# Mutating a minibinder against archaeal ribonuclease P protein component 1

The starting design was an 86-residue minibinder that laid several β-strands and their adjoining loops against its target, archaeal ribonuclease P protein component 1.

Target sequence: MNPYLTDVIGTSVKIIKHSDSTIVGLEGRVVDERKNILTIETTRGERIVPKTSGILLIGDQEVILERMRLRPEDKMKKTRRKGRR

Starting binder: GTYFGKLYLNGHAVVDDPDEMILVLQQASKNDLRLFVADDNQIVMYDVSKEDLIKRPYYVGNYRVNILEVVEENGRLRATYRVVRQ

Predicted starting complex, target first:
């Protein structure tokens, strides 16, 4: 899958780098995703992970968190909302 | 517009005006909190003590955020916020 083109809801992930050091090492399943945050279900409950400077691990794939904020679908949603025709 | 709401420790709050603005409050250390404020273009991180959270504004893009009150509710920290888009 391409995590820069589609959301990662339902995947198992680990935060291996993050600007907030308290989030590093967080591991769980992505249960929700917005433009700027991931919600991760862990054994200790749900945690909110801002898509700041950092690295998300999905399987063996390292994913740049900040790049996950730049998906084309967010731009398309704004255009569709206008209803220009 | 002006928006009010509640933000729990380790939780988030969303303001749609008309773009999504997000607040996230985390524990940074024993006495320090970390507030993330995000708009459509950027995420800004502030490290602030629990006692100082109400004492200053926070900014991202065209948004100004104030924390008006911080209370403990059933062992969980809750902040009341005001967001103004300029």
């Amino acid at each position: 899958m391409n995590p820069y083109l589609t959301d990662v809801i339902g995947t198992s992930v680990k935060i291996i780098k993050h600007s907030d050091s308290t989030i590093v090492g967080l591991e769980g399943r992505v249960v929700d995703e917005r433009k700027n945050i991931l919600t991760i279900e862990t054994t200790r409950g749900e945690r909110i992970v801002p898509k700041t400077s950092g690295i998300l691990l999905i399987g063996d794939q390292e994913v740049i968190l900040e790049r996950m904020r730049l998906r084309p679908e967010d731009k398309m949603k704004k255009t569709r909302r206008k209803g220009r025709r | 517009g002006t928006y009010f709401g509640k933000l729990y420790l380790n939780g988030h709050a969303v303001v749609d005006d008309p773009d999504e603005m997000i607040l996230v409050l985390q524990q940074a250390s024993k006495n320090d909190l970390r507030l993330f404020v995000a708009d459509d273009n950027q995420i800004v991180m502030y490290d602030v003590s629990k006692e100082d959270l109400i004492k200053r504004p926070y900014y991202v893009g065209n948004y100004r955020v104030n924390i008006l009150e911080v209370v403990e509710e059933n062992g969980r920290l809750r902040a009341t916020y005001r967001v103004v888009r300029q």

Binder His12, Ile22, Val24 and Phe36 covered a nonpolar patch formed by target Ile37, Ile48 and Pro50. Binder Ile43 nestled among target Asn36, Lys51, Thr52 and Arg69. Salt bridges joined binder Glu20 to target Arg34, binder Arg34 to target Asp20, and binder Asp40 to target Lys35 and Lys78.

All structures and outcomes here came from computational prediction, and none was measured in an assay. Each mutant was built on and compared with the baseline, the best design up to that point.

## Mutant 1: P18V and D39N

P18V with D39N was strongly favored by the calculation and became the baseline. Binder Asn39 kept the backbone hydrogen bond to target Asn36 and added another to target Arg69. Binder position 18 lost its faint contact with target Arg81, but nearby binder Asp17 gained a salt bridge to target Arg34, and binder Glu20 engaged target Lys35 and Asn36. Removing proline may have let this loop settle, although neither mutation was tested alone.

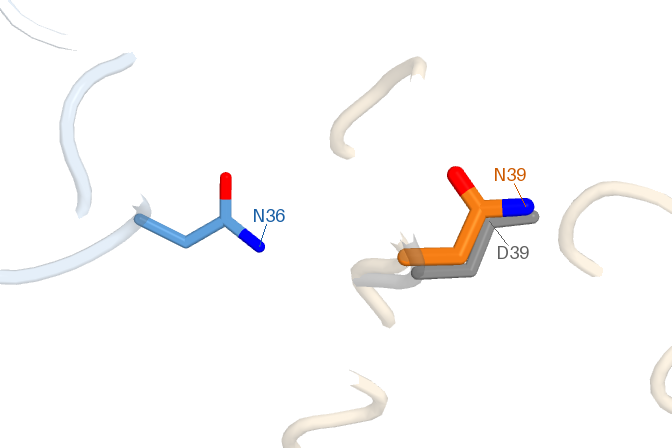
D39N, with the old side chain in gray, the new one in orange and target Asn36 in blue. Throughout, dashed lines are the polar contacts of just the one model drawn; the text follows the consensus of the predictions, so the two can differ.

## Mutant 2: Q42R and I43L

Q42R and I43L made the design much less likely to bind, by the model. Binder position 42 only grazed target Arg69, before and after. Binder Ile43 had fitted against target Asn36, Lys51, Thr52 and Arg69, whereas leucine retained only Thr52. Leucine branches farther from the backbone, a shape that probably suited this site poorly.

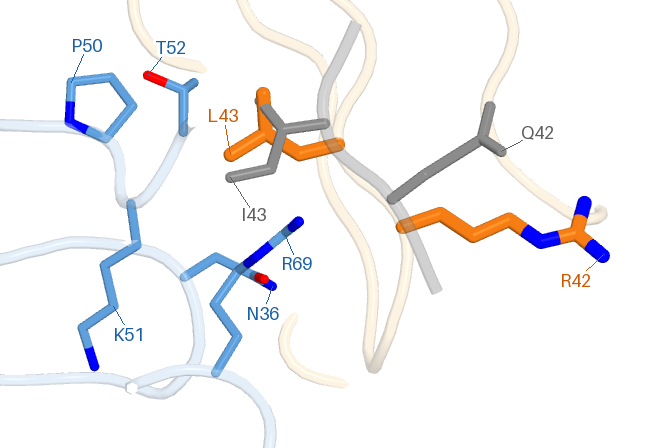
I43L and Q42R with target Asn36, Lys51, Thr52 and Arg69.

## Mutant 3: E20V and F36L

E20V with F36L was heavily disfavored by the calculation, and no reliable pose emerged. Valine could not reproduce the salt bridge from binder Glu20 to target Arg34, while leucine lacked the broad ring that binder Phe36 had laid against target Asp20, Pro50 and Thr52. Either loss could have contributed.

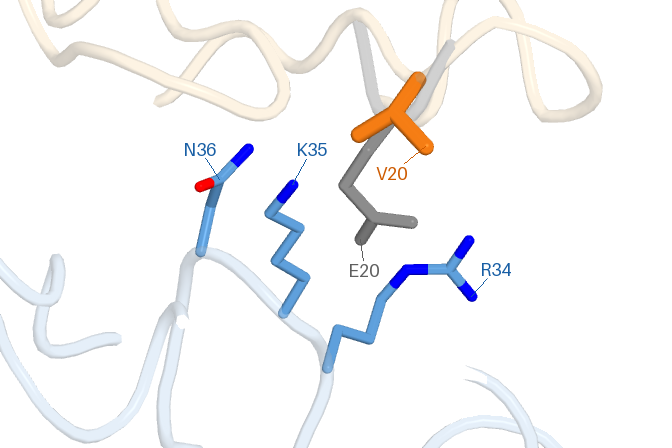
E20V laid onto the baseline pose, beside target Arg34, Lys35 and Asn36.

## Mutant 4: E20Y and F36Y

With E20Y and F36Y, the design was about as likely to bind, by the model, and the baseline stood. Binder Tyr20 gave up the salt bridge to target Arg34 but still engaged target Lys35 and Asn36. Binder Tyr36 kept a ring against target Pro50 and hydrogen-bonded to target Asp20, while losing target Thr52. Gains and losses may have balanced.

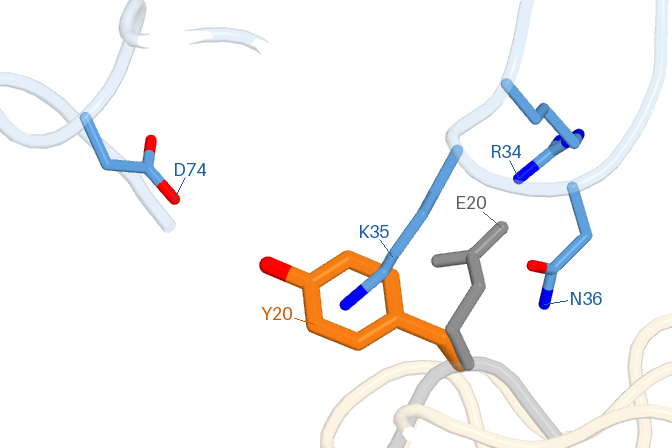
E20Y with target Arg34, Lys35, Asn36 and Asp74.

## Mutant 5: D17A and E20F

The D17A, E20F pair was strongly disfavored by the calculation, which could not place the binder with confidence. Binder Asp17 and Glu20 had both formed salt bridges with target Arg34. Making both nonpolar plausibly left the loop ill matched to this basic surface.

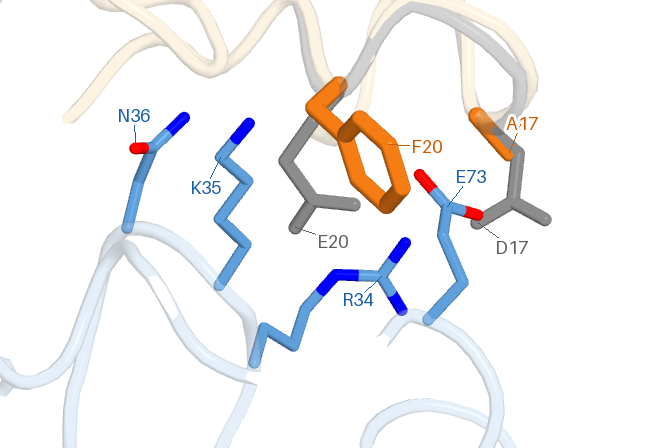
D17A and E20F laid onto the baseline pose, near target Arg34, Lys35, Asn36 and Glu73.

## Mutant 6: F36L and N41M

F36L and N41M left the design far less likely to bind, by the model, with no dependable pose. Binder Asn41 had merely brushed target Arg69, whereas binder Phe36 had rested on target Asp20, Pro50 and Thr52. The missing ring was therefore the likelier cause, consistent with mutant 3.

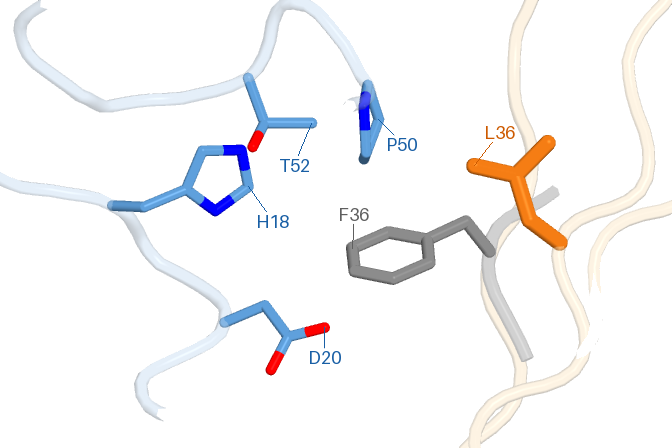
F36L with target His18, Asp20, Pro50 and Thr52.

## Mutant 7: V24R and I43L

Combining V24R with I43L gave a mutant that the calculation sharply disfavored. Its pose was uncertain. Binder Val24 had covered target Ile48 and Pro50, an awkward setting for a long, charged arginine, but the accompanying leucine could also have been responsible.

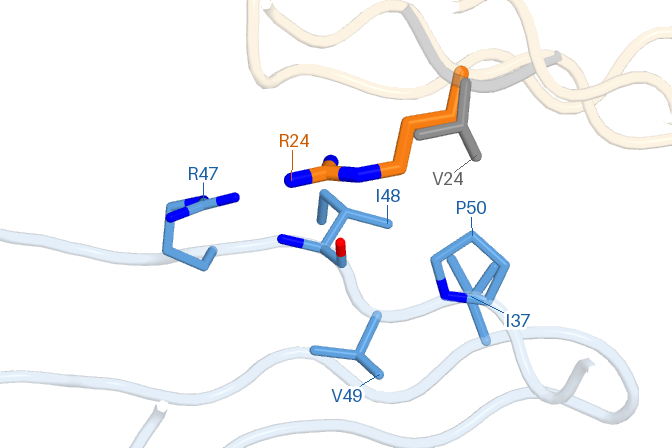
V24R laid onto the baseline pose, near target Ile37, Arg47, Ile48 and Pro50.

## Mutant 8: V18D and Q26N

V18D and Q26N made the design more likely to bind, by the model, and both entered the baseline. Binder Gln26 had hydrogen-bonded to target Arg47 and the backbone of target Ile48; the shorter asparagine turned to target Asp20. Binder Asp18, like the valine, made no persistent contact, though its charge may have complemented the basic surface nearby. Their contributions could not be separated.

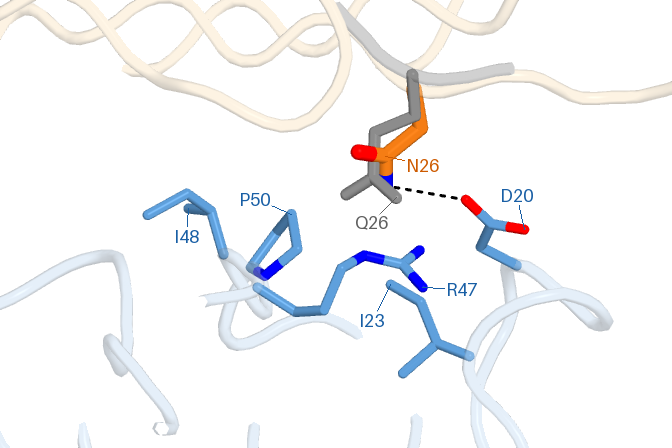
Q26N with target Asp20, Arg47 and Ile48.

## Mutant 9: I22Y and A28N

I22Y plus A28N was strongly disfavored by the calculation. Binder position 28 still only skimmed target Thr22. Binder Tyr22 kept target Arg34 and Ile37 and reached target Asn36, but binder Val14 and Glu20 both lost hold of that arginine. The bulky ring may have gained its contact by crowding its neighbors.

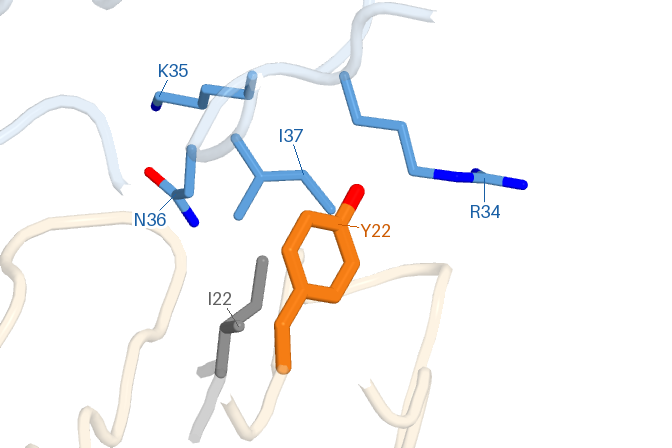
I22Y with target Arg34, Lys35, Asn36 and Ile37.

## Mutant 10: E20A and I43L

The mutant carrying E20A and I43L was much less likely to bind, by the model, and had no trustworthy pose. Alanine removed the side chain that had met target Arg34 and Lys35, while leucine presumably disturbed the fit around target Asn36 and Lys51, as in mutant 2.

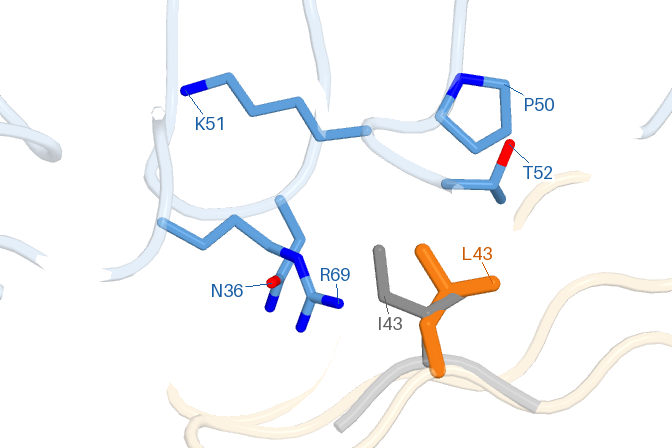
I43L with target Asn36, Pro50, Lys51, Thr52 and Arg69.

## Mutant 11: E20D and Y81F

E20D with Y81F was neither favored nor disfavored by the calculation, and was not kept. The shorter acid at binder position 20 lost target Arg34 but still met target Lys35 and Asn36. Binder position 81 had no lasting contact in either form. The glutamate's salt bridge thus appeared dispensable.

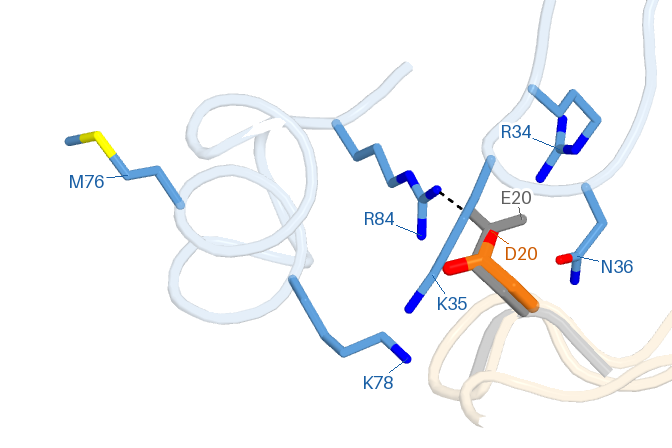
E20D with target Arg34, Lys35 and Asn36.

## Mutant 12: E20K and I43A

E20K and I43A left the modelled likelihood of binding about the same, so the baseline remained. Binder Lys20 lay against target Arg34 and Ile37 without the former salt bridge, and binder Ala43 gave up isoleucine's packing, scarcely reaching target Asn36 and Arg69. The binder adopted a different pose, however, so this said little about what the original pose tolerated.

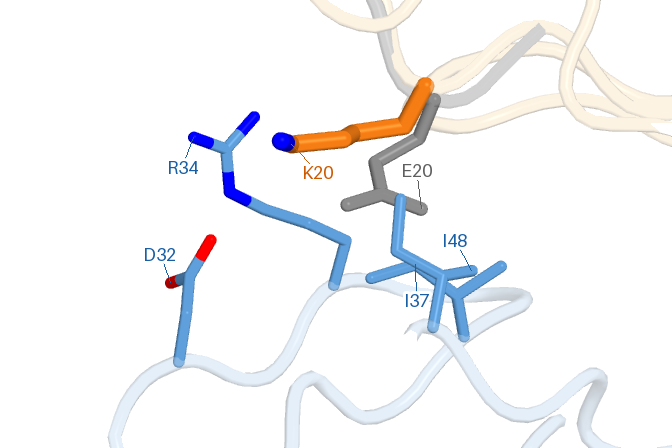
E20K, with the old binder laid onto the new pose, near target Asp32, Arg34, Ile37 and Ile48.

## Mutant 13: T2I and E20Y

T2I with E20Y was favored by the calculation and became the baseline. Binder Tyr20 exchanged target Arg34 for packing against target Asp74 and Lys77 and a hydrogen bond to that aspartate's backbone, while retaining target Lys35 and Asn36. Binder Ile43 also gained target Pro50, and binder Met45 reached target Ser19. Binder position 2 made no stable contact, making tyrosine the likelier contributor, although it had brought no net gain alongside F36Y in mutant 4.

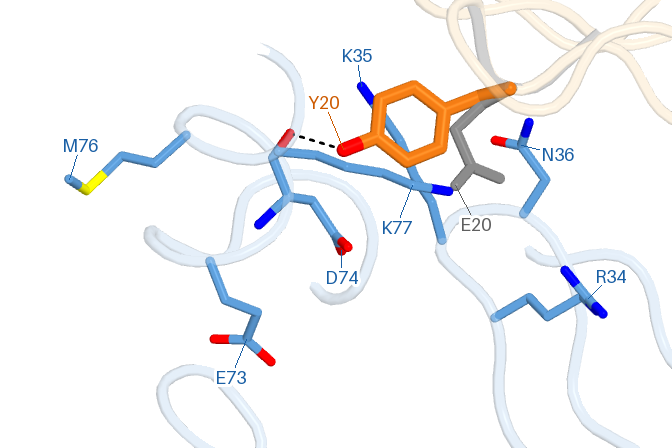
E20Y with target Arg34, Lys35, Asn36, Asp74 and Lys77.

## Mutant 14: Y20S and R34N

After Y20S and R34N, the design was less likely to bind, by the model. Binder Ser20 held target Lys35 and Asn36 but no longer reached target Asp74 or Lys77. Binder Asn34 replaced the salt bridge to target Asp20 with a hydrogen bond. Lost reach, lost charge pairing or both could explain the decline.

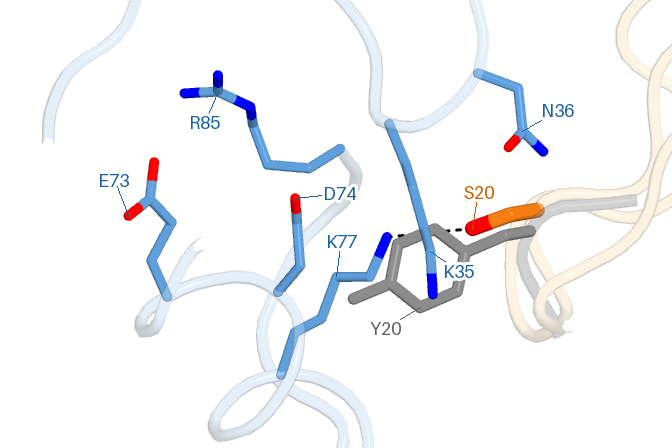
Y20S with target Lys35, Asn36, Asp74 and Lys77.

## Mutant 15: R34H and I43Q

R34H together with I43Q was heavily disfavored by the calculation. Binder His34 hydrogen-bonded to target Asp20 in place of the salt bridge. Binder Gln43 kept target Arg69 but lost target Asn36, Pro50, Lys51 and Thr52. A flexible, polar side chain probably filled this site poorly, which could explain the steeper fall than in mutant 14.

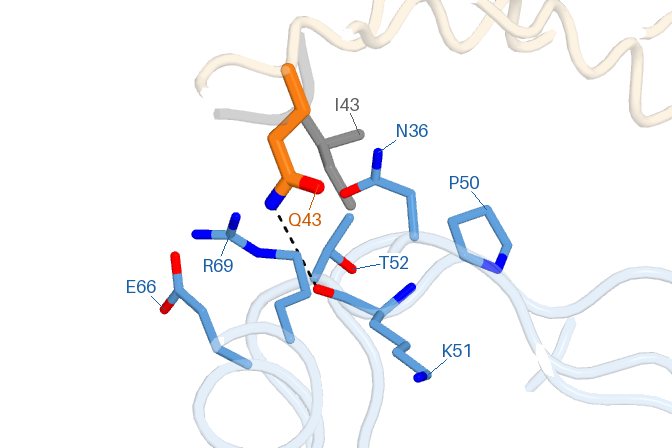
I43Q with target Asn36, Pro50, Lys51, Thr52 and Arg69.

## Mutant 16: R34P and F36M

R34P and F36M made binding far less likely, by the model, and left the pose unresolved. They removed both the charge paired with target Asp20 and the ring lying on target Pro50. Proline, lacking a backbone amide hydrogen, may also have disrupted the binder's strand.

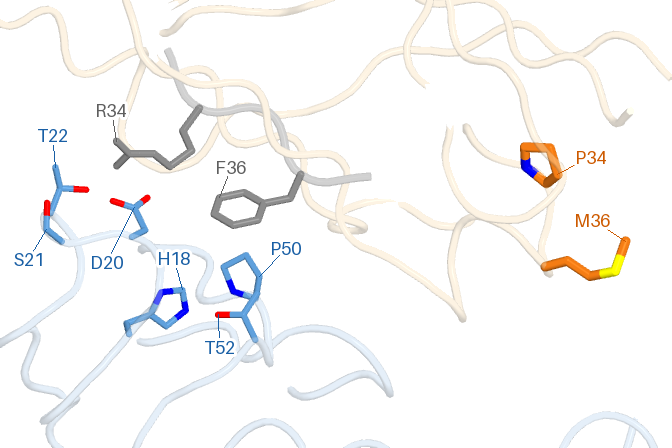
R34P and F36M laid onto the baseline pose, near target Asp20, Pro50 and Thr52.

## Mutant 17: D19E and F36Q

The D19E, F36Q mutant was strongly disfavored by the calculation. Binder position 19 lost only a glancing contact with target Lys78. Binder Gln36 kept target Pro50 but lost target Asp20 and Thr52, and binder Tyr20 slipped from target Asp74. This again suggested that the ring at binder position 36 helped seat the interface.

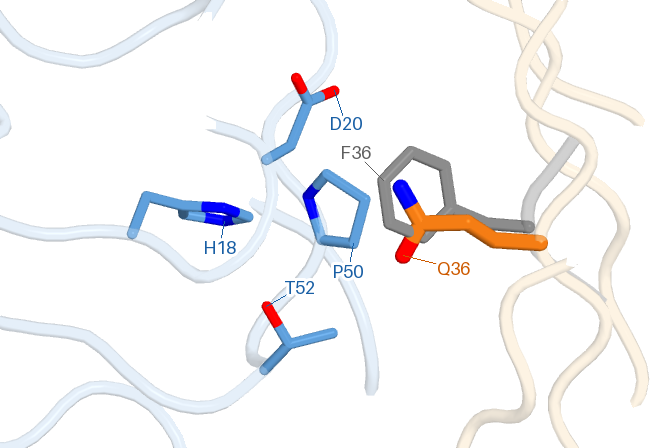
F36Q with target His18, Asp20, Pro50 and Thr52.

## Mutant 18: I22F and V24P

With I22F and V24P, the design was much less likely to bind, by the model, and could not be positioned reliably. Binder Ile22 had covered target Ile37, and binder Val24 target Ile48 and Pro50. Added bulk and a proline within the same strand could each have spoiled that fit.

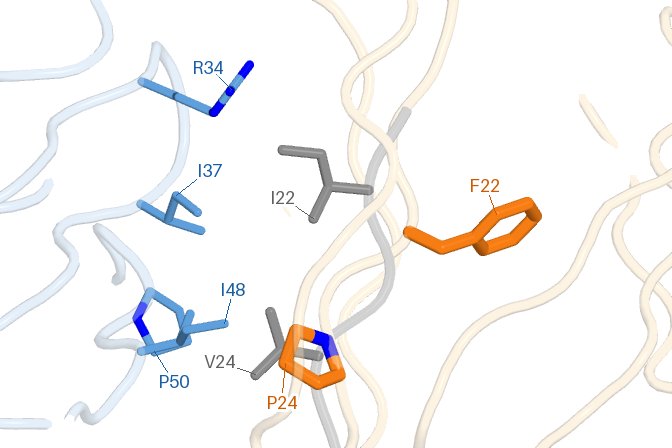
I22F and V24P with target Arg34, Ile37, Ile48 and Pro50.

## Mutant 19: D17S and A28L

D17S with A28L was disfavored by the calculation. Binder Ser17 touched target Arg85 but forfeited the aspartate's salt bridges to target Arg34 and Lys77, and binder Tyr20 shifted from target Asp74 toward target Arg71 and Pro72. Binder position 28 stayed marginal. The loop's new contacts apparently did not repay those it lost.

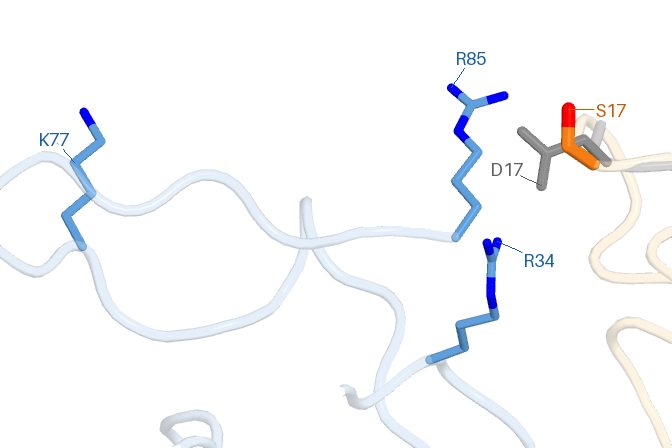
D17S with target Arg34, Lys77 and Arg85.

## The final design: T2I, P18D, E20Y, Q26N and D39N

Mutant 13 was the best overall, with a confidently predicted interface, and was far more likely to bind than the start, by the model. In this complex binder Asp18 formed a salt bridge with target Arg81, while the earlier hydrogen bond from binder Asn26 was not evident.

Final binder: GIYFGKLYLNGHAVVDDDDYMILVLNQASKNDLRLFVANDNQIVMYDVSKEDLIKRPYYVGNYRVNILEVVEENGRLRATYRVVRQ

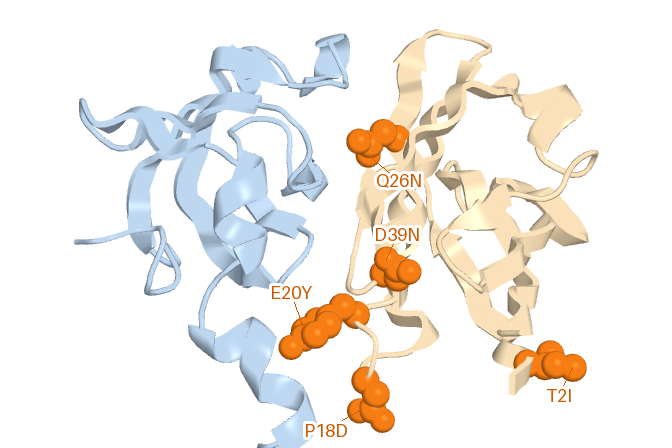
The final complex, with the target pale blue, the binder pale orange and side chains that differ from the start as orange spheres.

## What this target wants from a binder

Because mutations came in pairs, preferences at single positions remain inferences. On the binder's strands, the predictions favored an aromatic ring at position 36 against target Asp20 and Pro50, and isoleucine at binder position 43 beside target Asn36, Lys51 and Thr52. They also favored compact nonpolar residues at binder positions 22 and 24 over target Ile37, Ile48 and Pro50, and arginine at binder position 34 opposite target Asp20.

Around this core, they favored an acid at binder position 17 for target Arg34 and Lys77, tyrosine at binder position 20 reaching target Asp74, and asparagine at binder position 39, with backbone hydrogen bonds to target Asn36 and Arg69.

The predictions disfavored binders with a nonaromatic residue at 36, leucine or glutamine at 43, a bulky ring at 22, arginine at 24, or proline in the contacting strands.